User: What surface of the target, a PqqD family protein from Alphaproteobacteria, does this antibody Fv cover?

Target: MTAPSFAPDTRLTQTVGVVAAEMDGETVMMDIDKGVYFAITGTGSQIWAAMDSPATLEEIVAELRREFDTSDVEDLERTVAEFVDKLLSNGLVTAAN

Starting design: VH: DVQLQESGPSLVKPSQTLSLTCSVTGDLITFGALSWIRKFPGNRLEYMGYVDNNDNTYYNPSLKSRISITRDTSKNQYYLDLNSVTTEDTATYYCANGSLEYWGQGTLVTVSA VL: DIVLTQSPATLSVTPGNSVSLSCRASQSISFFLHWYQQKSHESPRLLIKYAETLLSGIPSRFSGSGSGTDFTLSINSVETEDFGMYFCQQAYSSPPTFGGGTKLEIK

Predicted structure:
């Protein structure tokens, strides 16, 4: 099912071992294994939260669509895909089992 | 920065198992997927498969019965085993992260009697 | 499997001129197309993700466009370090596949 880095039908979920808290409109995350902090805001927090349960790109975009109802759907989908790539590269999300 | 380096034999006999190691150094790799890609003579690239942080694997169907990708997180090492090789498996083998942004230097493996 | 056809196979150019490299998919892959450069004796280098997104550290003379089946990598004012192979790769469906490459060489 899962493709090399990220495909539209890949199911993605928050990495086990990453803890998070909401602070002043930010999501602050700690990678327990590395002892480092990450902070994200706005739409990025919503994207990360959407993967609390396994989700595909399409499902994540569907949750966000009303906030970008005047935007090109492809532009929204690409923006989400790019942000998910950053989450993957920092180990904050993984492919779902 | 993340650095990847392939190691293993450069010559393997037909019918044997090709075994390679990817060693990863740097700050980010403990939570990512690790992919194997090979480049045949004539510049054809083939995606072989990956292993991720949950030990989920993906294998290209062209290789499914012959390939195994595993990892040892305590050593930051990832392993490729390709069984029953033939001369058609002669290629330069690369490891890369899941997004194929960071690549090793590649190692040429020749399969010859 | 999705086939990516790159054209031309070889493109000869004088430094300073601009070029466009084509990648055509056997079916729609939306924007899930990436571009790589590979110079002699080096590993592939990711240039562009998702058809048009330039990676950090890649010179702005590189750009990508397209969606669906037809994609283009453009290099404005080619420099001598740009010569080498260019590959497209689809991330739309498994297995991921690569194009056959375009060789960019000095004229």
């Amino acid at each position: 099912m899962t493709a090399p880095s990220f495909a539209p039908d890949t199911r993605l979920t928050q990495t086990v071992g990453v803890v998070a808290a909401e602070m002043d409109g930010e999501t602050v995350m700690m990678d327990i294994d590395k002892g480092v902090y990450f902070a994200i805001t706005g739409t990025g927090s919503q994207i990360w939260a959407a993967m609390d349960s396994p989700a595909t790109l399409e499902e994540i975009v569907a949750e966000l669509r009303r906030e970008f109802d005047t935007s090109d759907v492809e532009d929204l989908e690409r923006t989400v895909a790019e942000f998910v790539d950053k989450l993957l590269s920092n180990g904050l999300v993984t492919a779902a089992n | 920065d993340v650095q990847l380096q392939e190691s293993g034999p450069s010559l393997v006999k037909p019918s044997q198992t090709l075994s390679l190691t990817c060693s990863v150094t740097g700050d980010l790799i403990t939570f990512g997927a690790l992919s194997w890609i090979r480049k045949f003579p004539g510049n054809r690239l083939e995606y072989m498969g990956y292993v991720d942080n949950n030990d989920n694997t993906y294998y290209n169907p062209s290789l499914k019965s012959r390939i195994s990708i595993t990892r040892d997180t305590s050593k930051n090492q990832y392993y490729l085993d390709l069984n029953s090789v033939t001369t058609e498996d002669t290629a330069t083998y690369y490891c890369a992260n899941g997004s194929l942004e960071y690549w090793g230097q590649g190692t040429l493996v020749t399969v010859s009697a | 499997d999705i086939v990516l056809t790159q054209s031309p196979a070889t493109l000869s150019v004088t430094p300073g001129n601009s070029v466009s490299l084509s990648c055509r998919a056997s079916q729609s892959i939306s924007f899930f197309l990436h571009w790589y450069q590979q110079k002699s004796h080096e590993s592939p280098r990711l240039l562009i993700k998702y058809a048009e997104t330039l990676l950090s550290g890649i010179p702005s003379r590189f750009s990508g466009s397209g969606s669906g089946t037809d994609f283009t990598l453009s290099i404005n004012s080619v420099e001598t370090e740009d010569f080498g192979m260019y590959f497209c790769q689809q991330a739309y469906s498994s297995p991921p596949t690569f194009g056959g490459g375009t060789k960019l060489e000095i004229k």

Advisor: It covers the N-terminal loop and one face of a charged helix. All structures and effects here are computed, not measured, with each effect resting on how a model rates the predicted interface. Numbering runs sequentially along each chain, not by an antibody scheme, and residues not marked heavy or light are the target's.

The heavy chain holds the loop from Thr2 to Ser5. On the helix, light Tyr50 lies across Arg78, Ala81, Glu82 and Asp85, while light Lys49 and light Glu52 form salt bridges with Asp85 and Arg78, respectively.

User: Heavy Asp27 has no stable contact, and heavy Tyr58 grazes Thr2. Would heavy D27G with heavy Y58F improve predicted binding?

Advisor: No, it's a lateral change, so the start remains the working design. Heavy Gly27 makes no lasting contact either. Heavy Phe58 rests against Pro4 while heavy Tyr50 stops packing against Thr2, possibly an even trade.

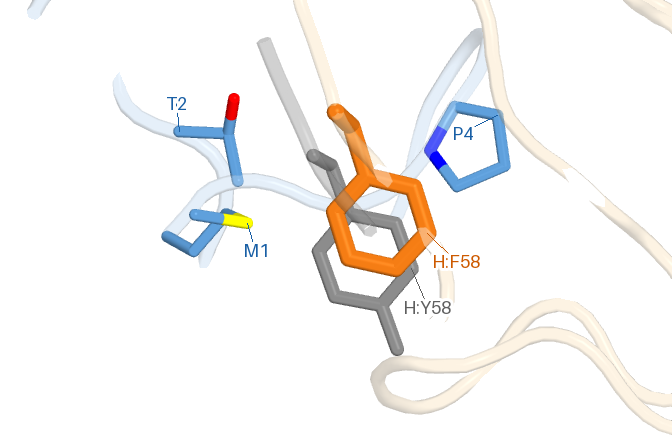
Heavy Y58F, with the old side chain gray, the new one orange, and target Met1, Thr2 and Pro4 blue. Each close-up shows one of several predicted models, with close polar atoms joined by dashes; the text follows the consensus of the predictions, so the two can differ.

User: Heavy Ser99 has no regular partner, and light Phe31 lies against Glu74, Glu77 and Arg78. Does heavy S99Y with light F31V give a stronger predicted binder, a weaker one, or no change?

Advisor: No change, and neither swap is kept. The pose shifts, with heavy Tyr99 only brushing Ala3, Pro4 and Ser89. Light Val31 still meets Glu74 and Arg78, and a new hydrogen bond from light Ser30 to Glu77 may offset the missing ring.

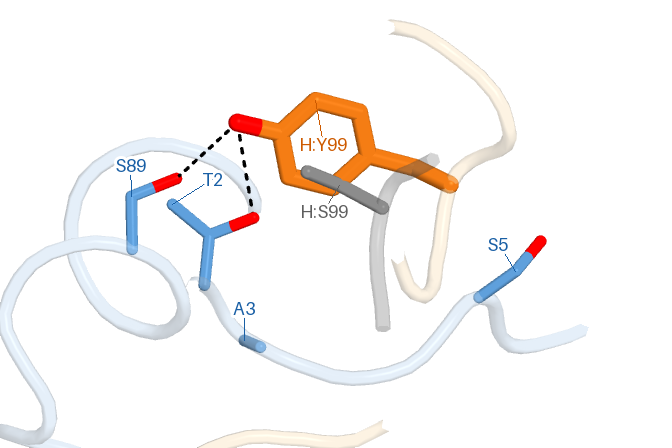
Heavy S99Y with target Thr2, Ala3, Ser5 and Ser89.

User: Light Phe32 sits against Pro8 and Leu57, and light Thr53 hydrogen-bonds to Glu82. Is the variant with light F32P and light T53V modelled as tighter or looser?

Advisor: Much looser, and it has no reliable pose. Proline removes the aromatic ring and constrains the backbone, while valine lacks threonine's hydroxyl. Either could be responsible.

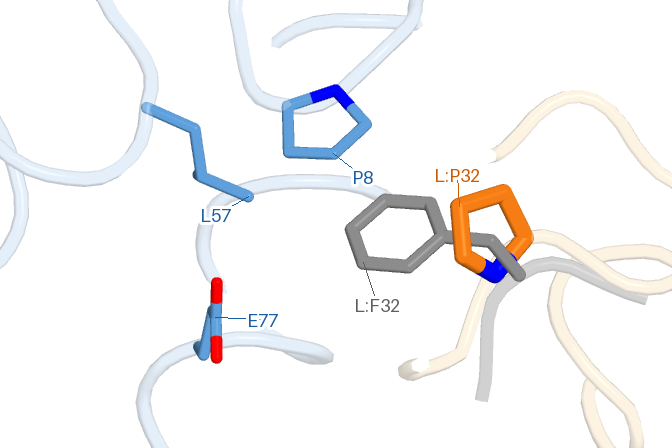
Light F32P laid onto the earlier design's pose, with target Pro8, Leu57 and Glu77.

User: Which way does predicted binding move with heavy S99K and light F32M, replacing the idle serine and that same ring on Pro8 and Leu57?

Advisor: Sharply downward, with no trustworthy placement on the target. Flexible methionine may cover this nonpolar patch less well than a flat ring, though the lysine could also contribute.

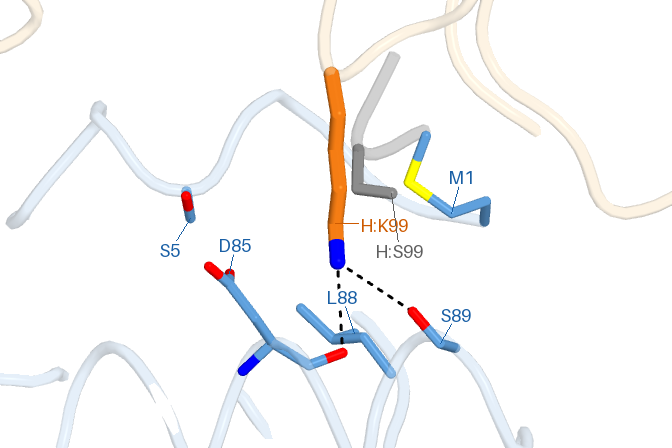
Heavy S99K with target Ser5, Asp85, Leu88 and Ser89.

User: Is predicted binding lost with heavy Y58D, where the tyrosine just reaches Thr2?

Advisor: No, it's preserved, and the working design stays. Heavy Asp58 finds no steady partner. In a shifted pose, heavy Tyr50 loses its packing with Thr2 and Pro4, but heavy Ala33 engages both and heavy Phe31 meets Lys34, which may compensate.

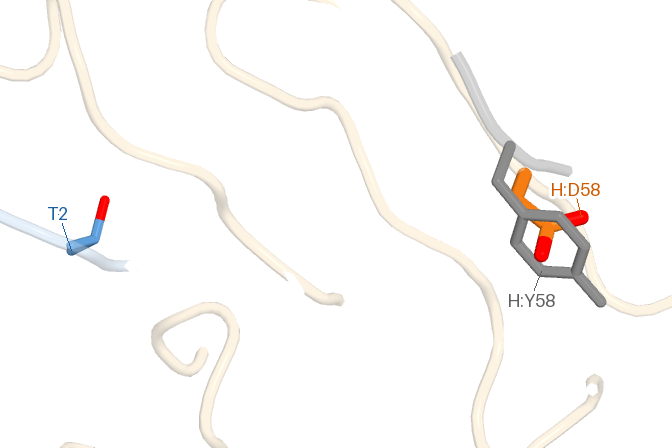
Heavy Y58D with target Thr2.

User: Light Glu52 pairs with Arg78 near the like-charged Asp75, and light Phe32 covers Pro8 and Leu57. Would light F32L with light E52D be a predicted improvement?

Advisor: No, a large setback, leaving the pose uncertain. Leucine may be a poor substitute for the ring, or the shorter aspartate may struggle to reach Arg78. This variant cannot separate the two.

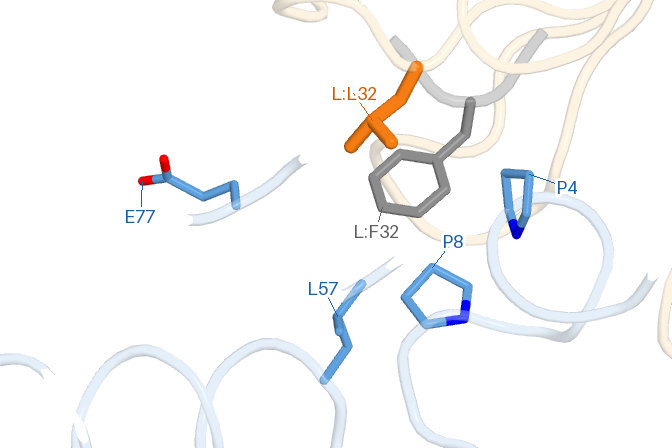
Light F32L with target Pro4, Pro8, Leu57 and Glu77.

User: Heavy Asn53 skims Thr94. How does the prediction class heavy N53S: stronger, weaker or unchanged?

Advisor: Unchanged, so it is not adopted. Heavy Ser53 has no persistent contact, and heavy Leu100 replaces heavy Tyr50 against Pro4. The asparagine's faint contact probably adds little.

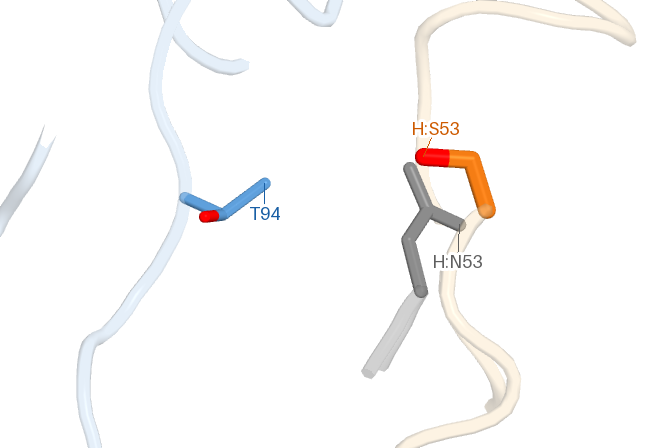
Heavy N53S with target Thr94.

User: Light F31N replaces the ring lying along Glu74, Glu77 and Arg78. Is the expected binding tighter or looser?

Advisor: Far looser, with no dependable pose. Since valine is tolerated here, at least alongside heavy S99Y, the position seems to need nonpolar surface. Even charged target side chains have carbon stems, which a small amide would cover poorly.

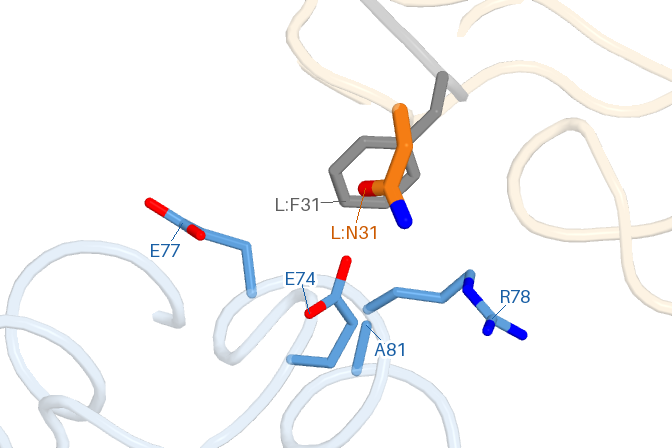
Light F31N with target Glu74, Glu77, Arg78 and Ala81.

User: Heavy Ser99 still holds nothing steadily. Where does computed binding go with heavy S99T?

Advisor: Upward, and this becomes the working design. Heavy Thr99, in CDR-H3, nestles against Asp85 and Leu88. Elsewhere, heavy Ile29 meets Tyr37 and heavy Glu101 hydrogen-bonds to Ser89, though heavy Tyr50 loses its packing with Thr2. The added methyl group probably fills a small gap beside the helix.

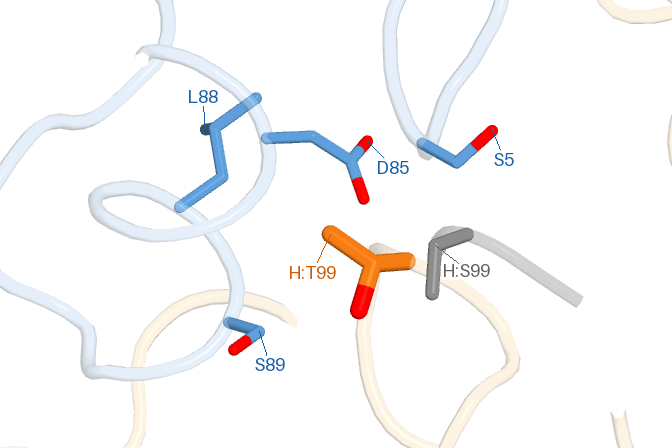
Heavy S99T with target Ser5, Asp85, Leu88 and Ser89.

User: Light Phe31 now contacts Glu77, Arg78 and Ala81, and light Glu52 still pairs with Arg78. Is binding lost with light F31Y and light E52D?

Advisor: Yes, predicted binding declines steeply, and no pose is credible. The added hydroxyl may suit this spot poorly, or the shorter acid may weaken the salt bridge. Both variants carrying light E52D fare badly, but neither isolates it.

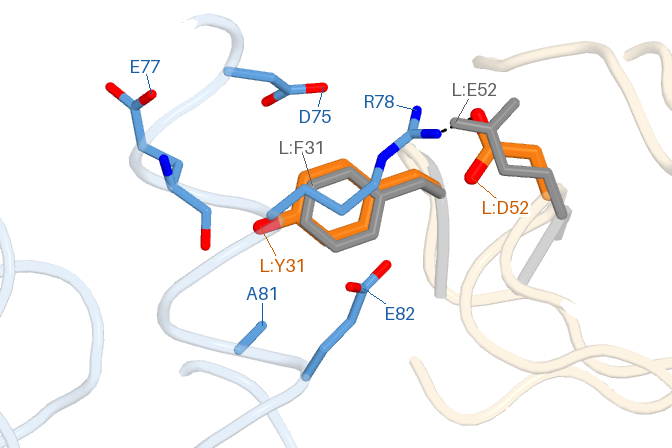
Light F31Y and light E52D with target Asp75, Glu77, Arg78, Ala81 and Glu82.

User: Heavy Asn53 now hydrogen-bonds to Thr94, and light Tyr92 leans on Pro8. Would heavy N53K with light Y92H improve on the working design?

Advisor: Yes, it's a predicted improvement, and both swaps carry forward. Heavy Lys53 forms a salt bridge with Asp31, while light His92 only grazes Ala7 and Pro8. Heavy Tyr47 gains Phe6 and heavy Tyr50 bonds to the Ser5 backbone, though heavy Ile29 leaves Tyr37. Lysine's reach and charge offer a plausible explanation, but the credit belongs to the pair.

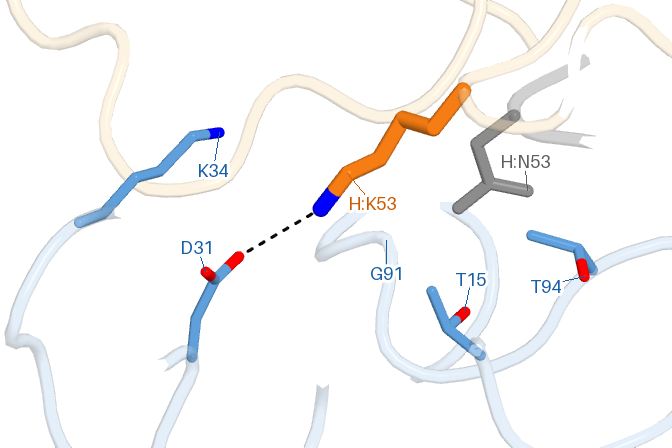
Heavy N53K with target Asp31, Lys34, Gly91 and Thr94.

User: Heavy Thr57 brushes Met1, heavy Gly98 brushes Phe6, and light Phe32 covers Pro8 and Leu57. Do heavy T57N, heavy G98I and light F32Y together make predicted binding stronger, weaker or no different?

Advisor: Stronger, and all three join the working design. Heavy Asn57 hardly reaches Thr2, but heavy Ile98 fits against Phe6 and Leu88. Light Tyr32 keeps the ring's contacts and adds a hydrogen bond to Glu77. Ser89 gains a backbone hydrogen bond with heavy Gly32 while losing contact with heavy Thr99, and light Phe31 trades Ala81 for Glu74. Both the nonpolar filling and the new bonds may help.

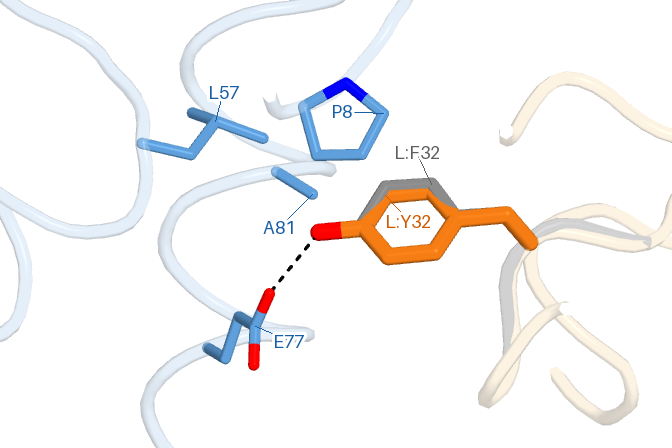
Light F32Y with target Pro8, Leu57, Glu77 and Ala81.

User: Heavy Tyr58 now lies along Thr2, Ala3 and Pro4, while light His92 skims Ala7 and Pro8. Is heavy Y58N with light H92Y modelled as tighter or looser?

Advisor: Looser, so the working design stands. Light Tyr92 regains its packing against Pro8, but heavy Asn58 holds nothing. Heavy Tyr47 loses Phe6, heavy Tyr50 its bond to the Ser5 backbone, and heavy Lys53 its contact with Gly91. The heavy Tyr58 ring, dispensable earlier, may matter now that it supports the loop, although the light chain reversal could share the blame.

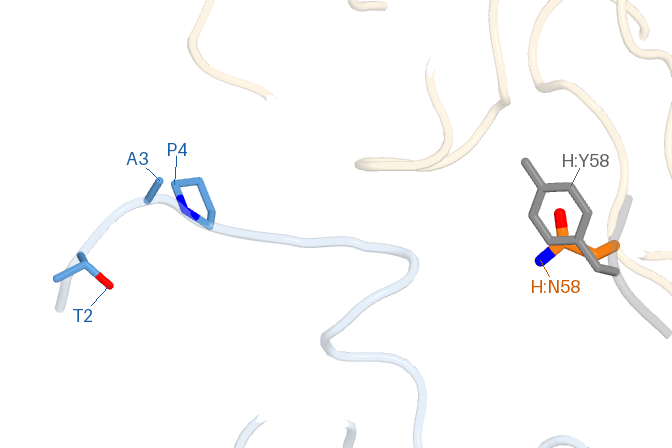
Heavy Y58N with target Thr2, Ala3 and Pro4.

User: Heavy Ile29 rests on Val36. In which direction does expected binding move with heavy I29L?

Advisor: Nowhere; it stays flat, and the isoleucine remains. Heavy Leu29 keeps Val36 and adds Lys34, suggesting that either nonpolar shape serves.

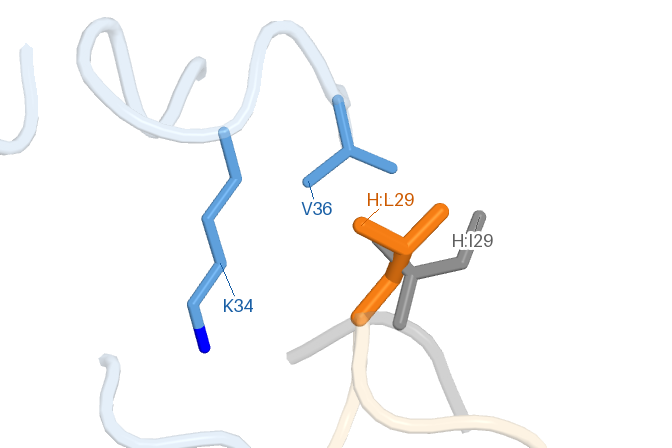
Heavy I29L with target Lys34 and Val36.

User: Heavy Phe31 has a glancing contact with Ser89, and light Ala91 sits against Phe6. Is predicted binding lost with heavy F31I and light A91T?

Advisor: No, it's preserved, though neither swap is kept. Heavy Ile31 still grazes Ser89 and light Thr91 still meets Phe6, so the interface appears little altered.

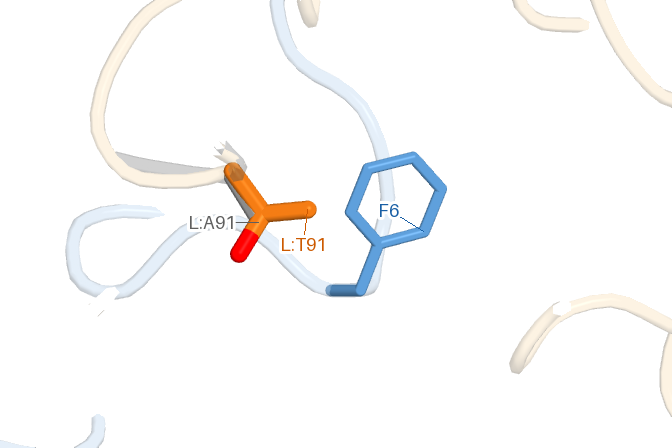
Light A91T with target Phe6.

User: Which design comes out best overall?

Advisor: The one carrying heavy N53K, T57N, G98I and S99T with light F32Y and Y92H. Its predicted binding is far better than the start's, and its interface is modelled with confidence.

Final design: VH: DVQLQESGPSLVKPSQTLSLTCSVTGDLITFGALSWIRKFPGNRLEYMGYVDKNDNNYYNPSLKSRISITRDTSKNQYYLDLNSVTTEDTATYYCANITLEYWGQGTLVTVSA VL: DIVLTQSPATLSVTPGNSVSLSCRASQSISFYLHWYQQKSHESPRLLIKYAETLLSGIPSRFSGSGSGTDFTLSINSVETEDFGMYFCQQAHSSPPTFGGGTKLEIK

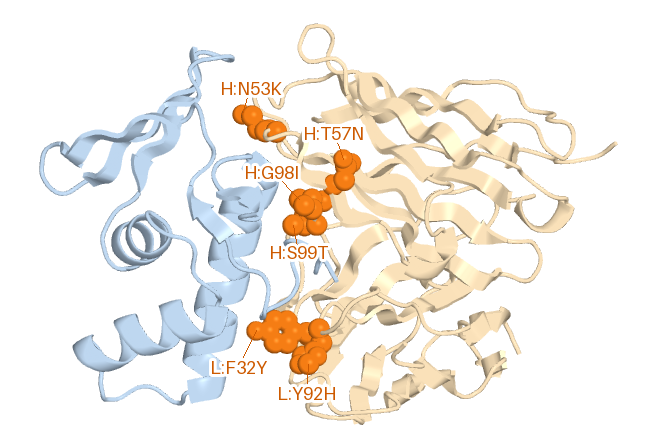
The whole final complex, with the target pale blue, the binder pale orange, and side chains that differ from the start as orange spheres.

User: What does this target want from a binder?

Advisor: Along the helix, the predictions favor a nonpolar side chain at light 31 and a compact threonine at heavy 99, the choices best supported by single swaps. The best design also keeps light Tyr50 across that helix, with light Lys49, light Glu52 and light Thr53 as polar partners for Asp85, Arg78 and Glu82.

From combined swaps, the predictions favor an aromatic ring at light 32 over Pro8 and Leu57, with tyrosine also reaching Glu77, a branched nonpolar residue at heavy 98 against Phe6 and Leu88, and a long positive side chain at heavy 53 for Asp31. Tyrosines at heavy 47, 50 and 58 hold the N-terminal loop.

They argue against asparagine at light 31 and, less cleanly, against removing the aromatic ring at light 32, shortening light Glu52, or replacing heavy Tyr58 with a small polar residue once it lies along the loop.